# Tuning a minibinder against a glyoxalase-family protein

The target is a glyoxalase/bleomycin resistance protein/dioxygenase from Alphaproteobacteria.

Target sequence: MSIEFNHTILATQDAHGSALFLAEILGLQPPRRWGPFWMVTTDNGANLDYMDVGHAVVPQHYAFLVDDTSFDALHDRLGKRSLPYWADPQRRKLGMNDHDGGRGLYFNDLNGHLLEVITRPYSSGGWNP

Starting binder: GLSAEEQYKAAMLALHYVITEGVPGSPLAKEFIRVFNEIAEAHDESAEAAAAYIKEDKRGSLQKVLDILKEEAKSDPRAAELAEALEEVLQ

Backbone model:
């Protein structure tokens, strides 16, 4: 028996444009349309489904575990787009953190959702081979 | 003046701020998200392509961004810095 996170819905004012941004920053496949959603699929098969809403977006938080090569590439893409990123979820310190012996950063998508990327799961003890 | 890369960066920072901090839920947010992605696509070709696109095709949208930044600048020094840079782009 198994339970796997399968998908979530992300509120937006422009589903296609928001999905494009996420897929391009993270280096994922181009978004696919499905009904009211523009879907971005992570490498472990979960979908982030952007959907247009008719009201102000309430920011949510989403975190992604990435390998070091993917982190380097997305860090470069954030820099090329001049996007600010922070070491902490309160956006107090620009830059990256080294939690659990890895690298982590926070940035906002085009809806104010707080995205996080980390190279080591929290409480992993910081193994670096 | 500003280099093409500096013009691009000023526009992208201003757009990102306004989309995320300035007018959440505004009908203008859809316009600004599209403009953000289009400028980024132009920059994939070159900084010069992005700067030309900003000034020739998206000047009207970026003027709206600048107007919003100037209002936010009354209470946020970050918005004042972004407005100053963007205004120089649009001169």
């Amino acid at each position: 028996m198994s339970i796997e996170f399968n998908h979530t819905i992300l509120a937006t004012q422009d589903a296609h444009g928001s999905a494009l941004f996420l897929a391009e920053i993270l280096g994922l496949q181009p978004p696919r349309r499905w009904g009211p959603f523009w879907m971005v699929t992570t490498d472990n098969g979960a979908n982030l489904d952007y959907m247009d809403v008719g009201h102000a977006v309430v920011p949510q938080h989403y975190a992604f575990l990435v390998d070091d090569t993917s982190f380097d590439a997305l860090h470069d893409r954030l820099g090329k787009r001049s996007l600010p990123y922070w070491a902490d979820p309160q956006r107090r310190k620009l830059g990256m953190n080294d939690h659990d012996g890895g690298r982590g950063l926070y940035f906002n998508d085009l809806n104010g959702h707080l995205l996080e990327v980390i190279t080591r799961p929290y409480s992993s003890g910081g193994w670096n081979p | 003046g500003l280099s093409a890369e500096e013009q691009y960066k000023a526009a992208m920072l201003a757009l990102h701020y306004v989309i995320t901090e300035g007018v959440p839920g505004s009908p203008l947010a859809k316009e600004f998200i599209r403009v953000f992605n289009e400028i980024a696509e132009a920059h994939d070709e070159s900084a010069e392509a992005a700067a030309a696109y900003i000034k020739e095709d998206k000047r009207g949208s970026l003027q709206k961004v600048l107007d919003i930044l100037k209002e936010e600048a009354k209470s946020d020094p970050r918005a004042a810095e972004l407005a100053e840079a963007l205004e120089e782009v649009l001169q």

All structures and outcomes here are computed predictions, and none has been measured.

## Helix 1 near target Ser82, helix 2 near target Gly17

Trial 1 is L13R, on the binder's first helix, where Leu13 rests against target Ser82. The substitution is predicted to strengthen binding, so this variant becomes the template, the design on which further trials are built. Arg13 keeps the Ser82 contact, and binder Arg34 gains a salt bridge to target Asp14. A long polar side chain may suit the serine's surroundings better than leucine does.

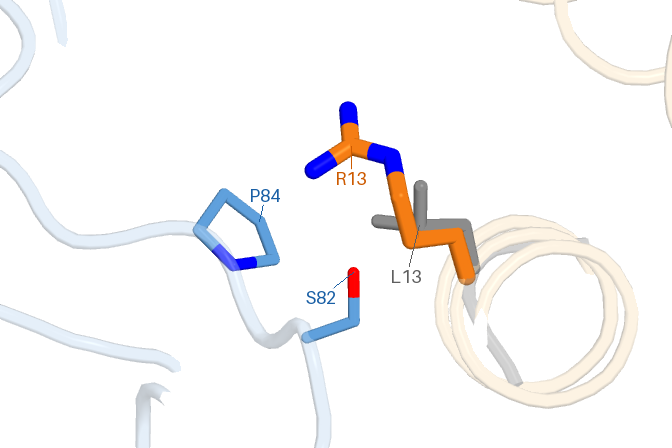
L13R beside target Ser82 and Pro84, with the old side chain in gray, the new one in orange and target residues in blue. In every panel, a dashed line is a polar contact in that particular model; some don't hold up in repeat predictions, and the text doesn't count them.

Trial 2, N37L, replaces a helix 2 asparagine that hydrogen-bonds to the backbone of target Gly17. Predicted affinity is much lower, and the binder can no longer be placed reliably. Leucine is similar in size but cannot make that bond, so it probably leaves a polar backbone group without a partner.

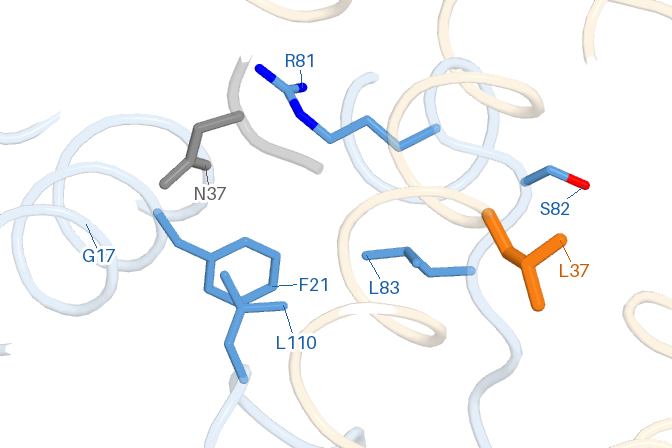
N37L laid onto the template's pose, near target Gly17, Phe21 and Leu110.

Trial 3 combines H16L/K30F. Binder His16 lies against target Leu83 and Pro84 and hydrogen-bonds to the Asn108 backbone, while binder Lys30 forms salt bridges with target Asp14 and Asp52. The pair is predicted to be very harmful, and no dependable complex emerges. Both substitutions remove polar groups that had partners, a likely cause, but the loss cannot be assigned to either alone.

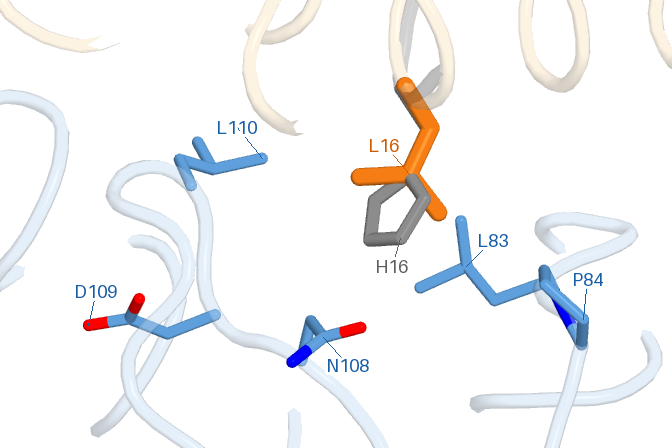
H16L superimposed on the template's pose, with target Leu83, Pro84 and Asn108.

Trial 4 makes I33W in helix 2, where Ile33 fits against target Asp14, Gly17 and Leu110. It underperforms badly in silico, with no well-defined binding mode. A glycine lets a partner approach the target's backbone closely, and there may simply be no room for an indole ring.

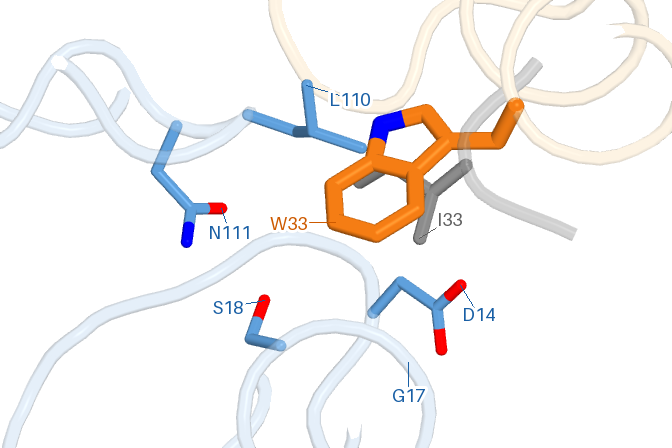
I33W among target Asp14, Gly17 and Leu110.

## Contacts with target Lys80, Gly17 and Leu110

Trial 5 is Y8Q. Binder Tyr8, in helix 1, hydrogen-bonds to the backbone of target Lys80 and leans on Arg81. The substitution is expected to reduce affinity sharply. Gln8 only grazes target Lys80, Arg81 and Ser82, and the salt bridges from binder Lys30 and Arg34 disappear too. Glutamine can form hydrogen bonds, but it seems to lack the reach and broad surface of tyrosine.

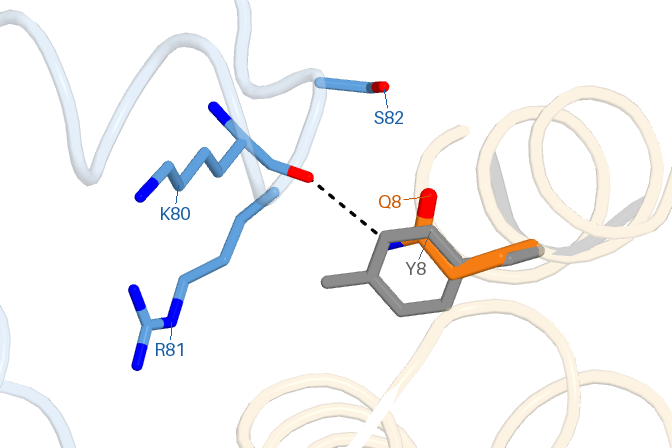
Y8Q next to target Lys80, Arg81 and Ser82.

Trial 6, N37R, returns to the binder asparagine that bonds to the target's Gly17 backbone. It is predicted to weaken binding greatly. Arg37 touches target Gly17 and Leu20 without making the hydrogen bond, and binder Lys30 loses its hold on target Asp14 and Asp52. Taken with N37L, this suggests that the site needs a polar group at a particular distance, which neither a greasy side chain nor a long charged one supplies.

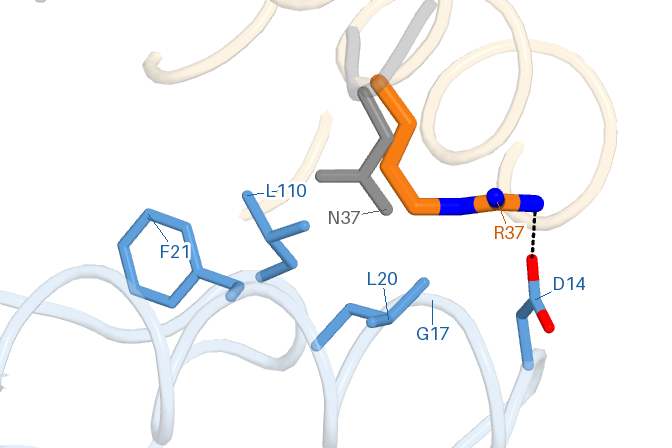
N37R with target Asp14, Gly17 and Leu20.

In trial 7, I33K puts a charge in place of the isoleucine that meets target Asp14, Gly17 and Leu110. Predicted affinity is far lower, and the docking becomes uncertain. Although an aspartate is nearby, partly burying a charged amine beside a leucine probably costs more than an ion pair could repay.

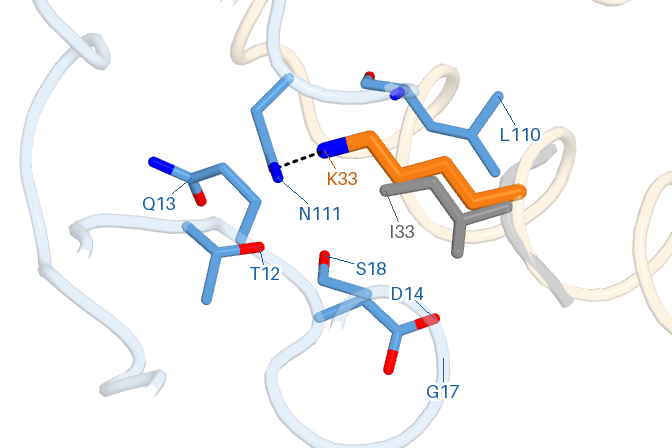
I33K surrounded by target Asp14, Gly17, Ser18 and Leu110.

Trial 8 tries F36K one helical turn along, where binder Phe36 sits against target Phe21, Leu83 and Leu110. This is predicted to be severely harmful, leaving no trustworthy arrangement of the two chains. Those target residues form a hydrophobic patch, and lysine would probably cover it poorly while having to shed water from its charge.

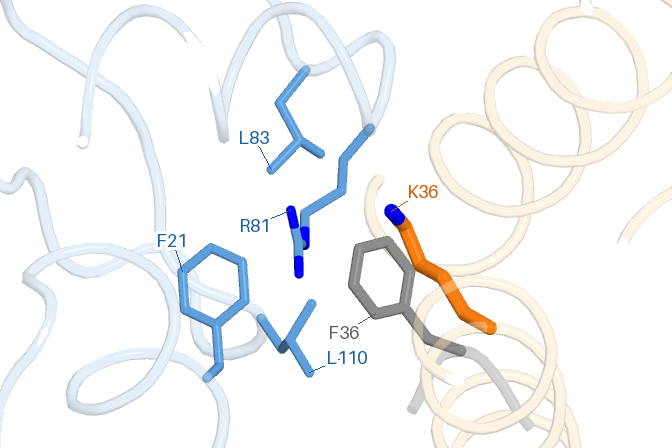
F36K facing target Phe21, Leu83 and Leu110.

Trial 9 pairs K9L/I33L. Binder Lys9 contacts target Ser82, and binder Ile33 contacts target Asp14, Gly17 and Leu110. The variant underperforms the template by a wide margin in silico, and its placement is unresolved. Leucine branches farther from the backbone than isoleucine, so position 33 may be sensitive to shape as well as size and charge. However, K9L is not tested alone and could also be responsible.

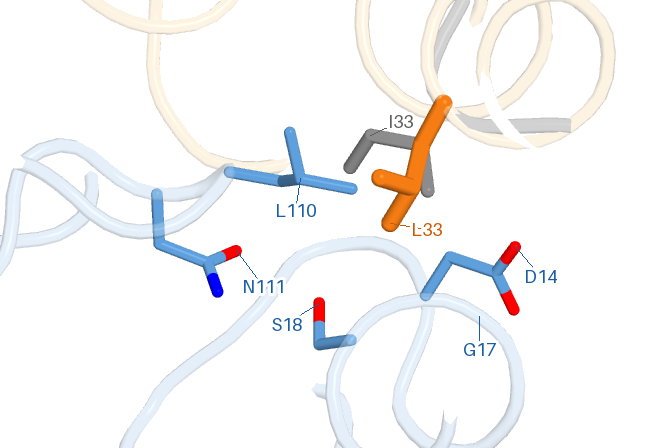
I33L overlaid on the template's pose, beside target Asp14, Gly17 and Leu110.

## Around target Phe21, Arg81 and Leu83

Trial 10, R13L/F36Y, restores the original leucine beside target Ser82 and adds a hydroxyl to the ring that touches target Phe21, Leu83 and Leu110. Together they are expected to reduce affinity greatly. Leu13 still meets Ser82, but Tyr36 keeps only Phe21 and Leu110, and the bridge from binder Arg34 to target Asp14 is gone. Undoing L13R plausibly explains part of the drop, and a hydroxyl pressed into a nonpolar patch may explain the rest.

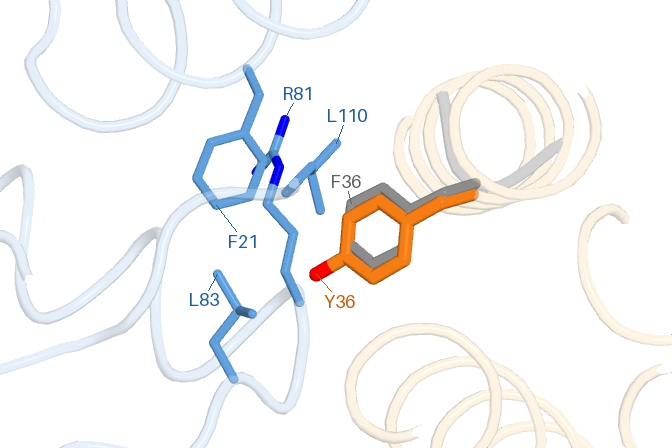
F36Y with target Phe21, Arg81, Leu83 and Leu110.

Trial 11 is M12W, at a helix 1 methionine that lies along target Arg81. It is predicted to weaken binding substantially. Trp12 reaches Leu83 as well as Arg81, but distant contacts rearrange. Target Gln13 trades binder Ala29 for Lys30 and a backbone hydrogen bond from Gly25, while Lys30 loses its salt bridge to target Asp14. The bulky ring may shift the whole binder, so an added local contact need not mean a better interface.

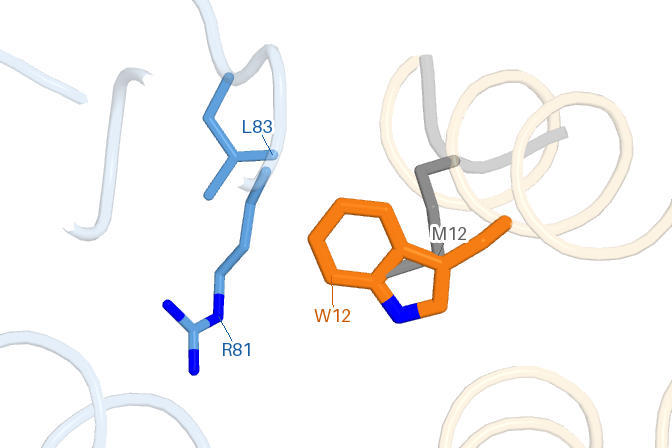
M12W against target Arg81 and Leu83.

Trial 12, F36M, offers target Phe21, Leu83 and Leu110 a flexible nonpolar chain in place of the phenyl ring. Predicted affinity is much lower, with no convincing bound structure. Considered alongside the lysine and tyrosine variants, this suggests that the patch prefers a side chain that is flat, rigid and entirely nonpolar.

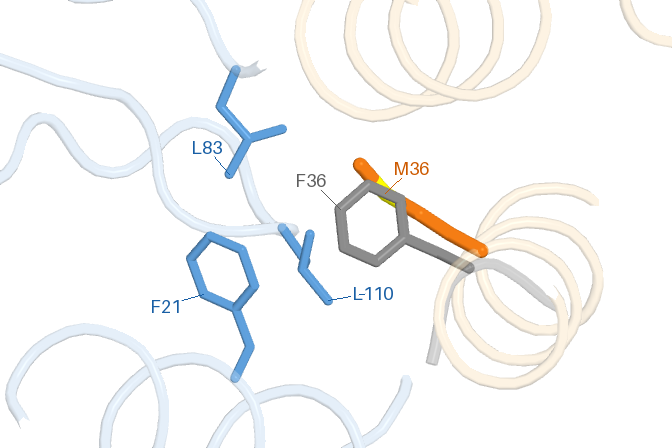
F36M at target Phe21, Leu83 and Leu110.

## Behind the binding face and along helix 1

Trial 13 makes I39L/E56K, in binder helices 2 and 3 respectively. Neither original residue has a lasting contact with the target. The pair is predicted to be helpful and joins L13R in the template. The new side chains also lack persistent target contacts, and the salt bridges from binder Lys30 to target Asp52 and from binder Arg34 to target Asp14 are lost. The contacts do not explain the gain. Better internal packing or charge balance is possible, but neither substitution can be credited separately.

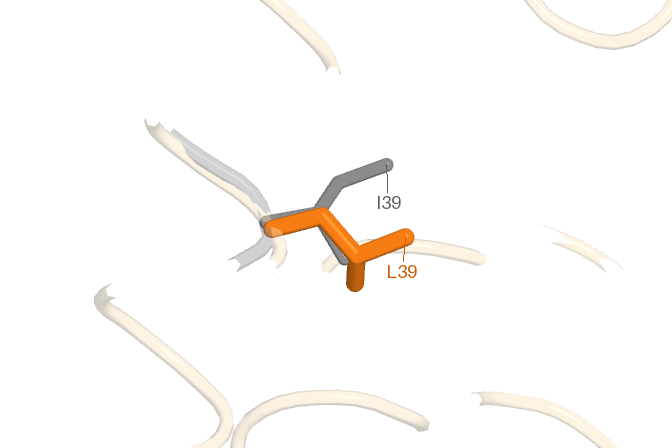
I39L, with no target residue near enough to be drawn.

Trial 14 is K9R, at the helix 1 lysine that touches target Ser82. It is predicted to be harmless but no real improvement, so the template keeps Lys9. Arg9 holds the Ser82 contact and adds a hydrogen bond to the backbone of target Gly79. That bond may do little more than replace one to water.

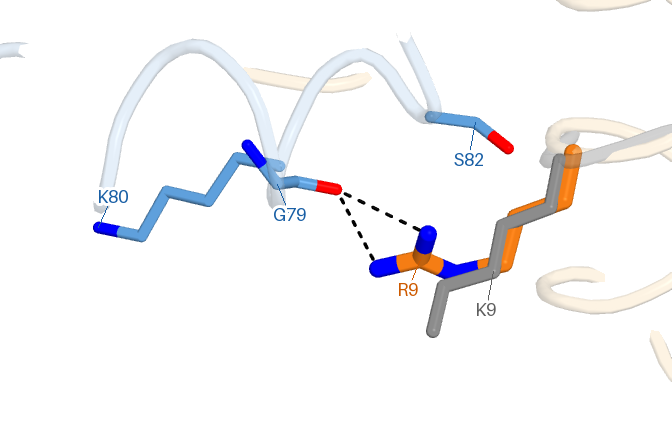
K9R near target Gly79, Lys80 and Ser82.

Trial 15, I19L, changes the branching of a helix 1 residue that abuts target Leu110. It is expected to enhance affinity and is carried into the template. Leu19 has the same partner, so the contacts alone give no reason. Leucine may fit a little more snugly, and it generally favors a helix more than isoleucine does.

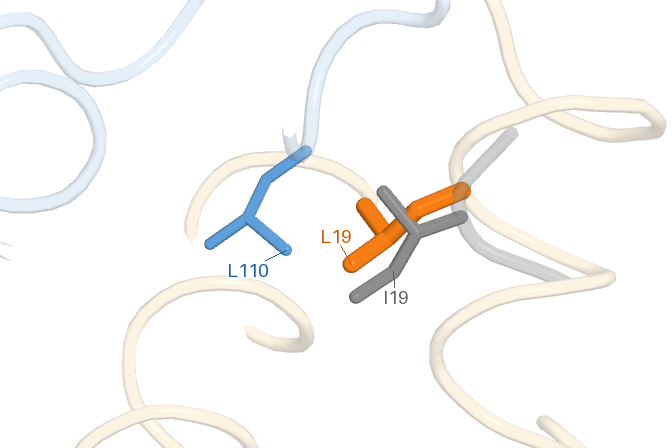
I19L beside target Leu110.

Trial 16 makes H16I, at the histidine that touches target Leu83 and Pro84 and bonds to the Asn108 backbone. The variant underperforms in silico. Ile16 contacts target Leu83 and Leu110 but gives up Pro84 and the hydrogen bond, while binder Ala40 and Asp44 both lose target Arg81. Histidine's value probably lies in combining a flat surface with a polar bond, which would also fit the H16L/K30F result.

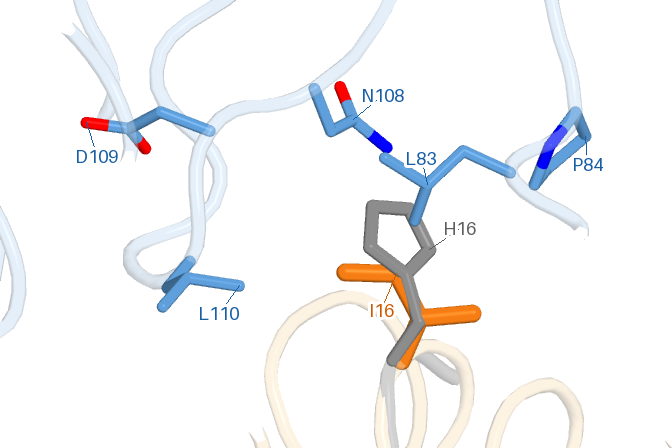
H16I with target Leu83, Pro84, Asn108 and Leu110.

## The binder's loop and the target's Lys80–Arg81 region

Trial 17 combines Y8Q/G25E. Binder Tyr8 bonds to the backbone of target Lys80, and Gly25, in the loop between helices 1 and 2, only brushes target Gln13, His55, Ala56 and Val57. The combination is predicted to be very harmful, and the binder has no reliable position. Y8Q alone was already costly on an earlier template, so little can be concluded about glutamate in the loop.

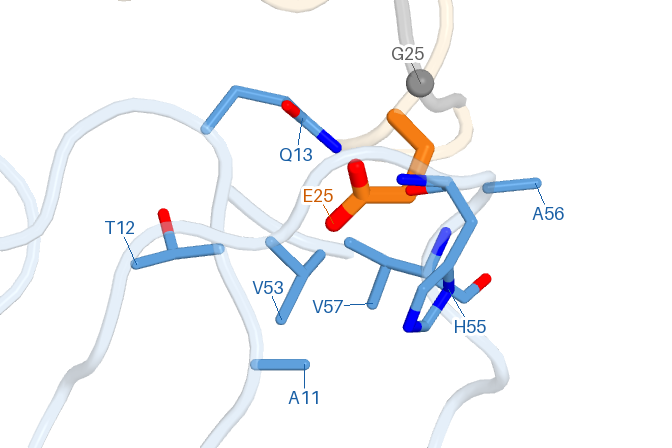
G25E placed onto the template's pose, near target Gln13, His55, Ala56 and Val57.

Trial 18 is A40V, at a helix 2 alanine that rests on target Arg81. Predicted affinity is essentially unchanged, and Ala40 stays. Val40 still meets Arg81, but binder Tyr8 loses its bond to target Lys80, and binder Asp44 loses its salt bridge to Arg81. The extra nonpolar surface may roughly offset those losses.

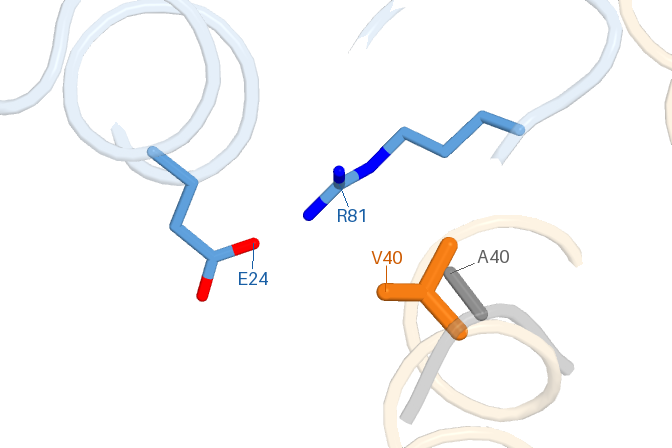
A40V next to target Glu24 and Arg81.

## The interface as a whole

The best design carries L13R/I19L/I39L/E56K. It far outperforms the starting binder in silico, and its interface is modelled with confidence.

Final binder: GLSAEEQYKAAMRALHYVLTEGVPGSPLAKEFIRVFNELAEAHDESAEAAAAYIKKDKRGSLQKVLDILKEEAKSDPRAAELAEALEEVLQ

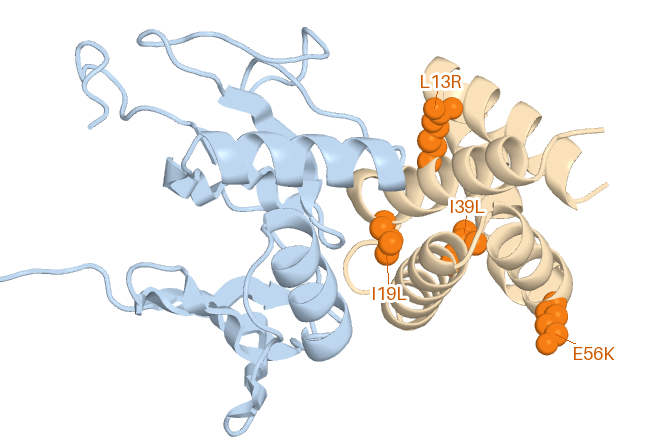
The final complex, with the target in pale blue, the binder in pale orange and side chains that differ from the start as orange spheres.

The predictions favor a closely fitted nonpolar center. That means phenylalanine at binder position 36 against target Phe21, Leu83 and Leu110, isoleucine at 33 over target Gly17, and leucine at 19 beside target Leu110.

Around this center, they favor side chains that reach the target's backbone: binder Tyr8 to Lys80, His16 to Asn108 and Asn37 to Gly17. Arginine is preferred over leucine at binder position 13, where it ends up hydrogen-bonded to target Ser82. Salt bridges join binder Glu21, Lys30 and Asp44 to target Arg91, Asp14 and Arg81 respectively, although no trial isolates their worth. There is some latitude at binder position 9, which accepts lysine or arginine, and at 40, which accepts alanine or valine. The Leu39 and Lys56 pair is favored despite lying off the interface.

The predictions argue against tryptophan at binder positions 12 and 33, lysine at 33 and 36, and exchanging the Phe36 ring for a flexible chain. They also disfavor giving up Tyr8, His16 or Asn37, even when the replacement finds new target residues to touch.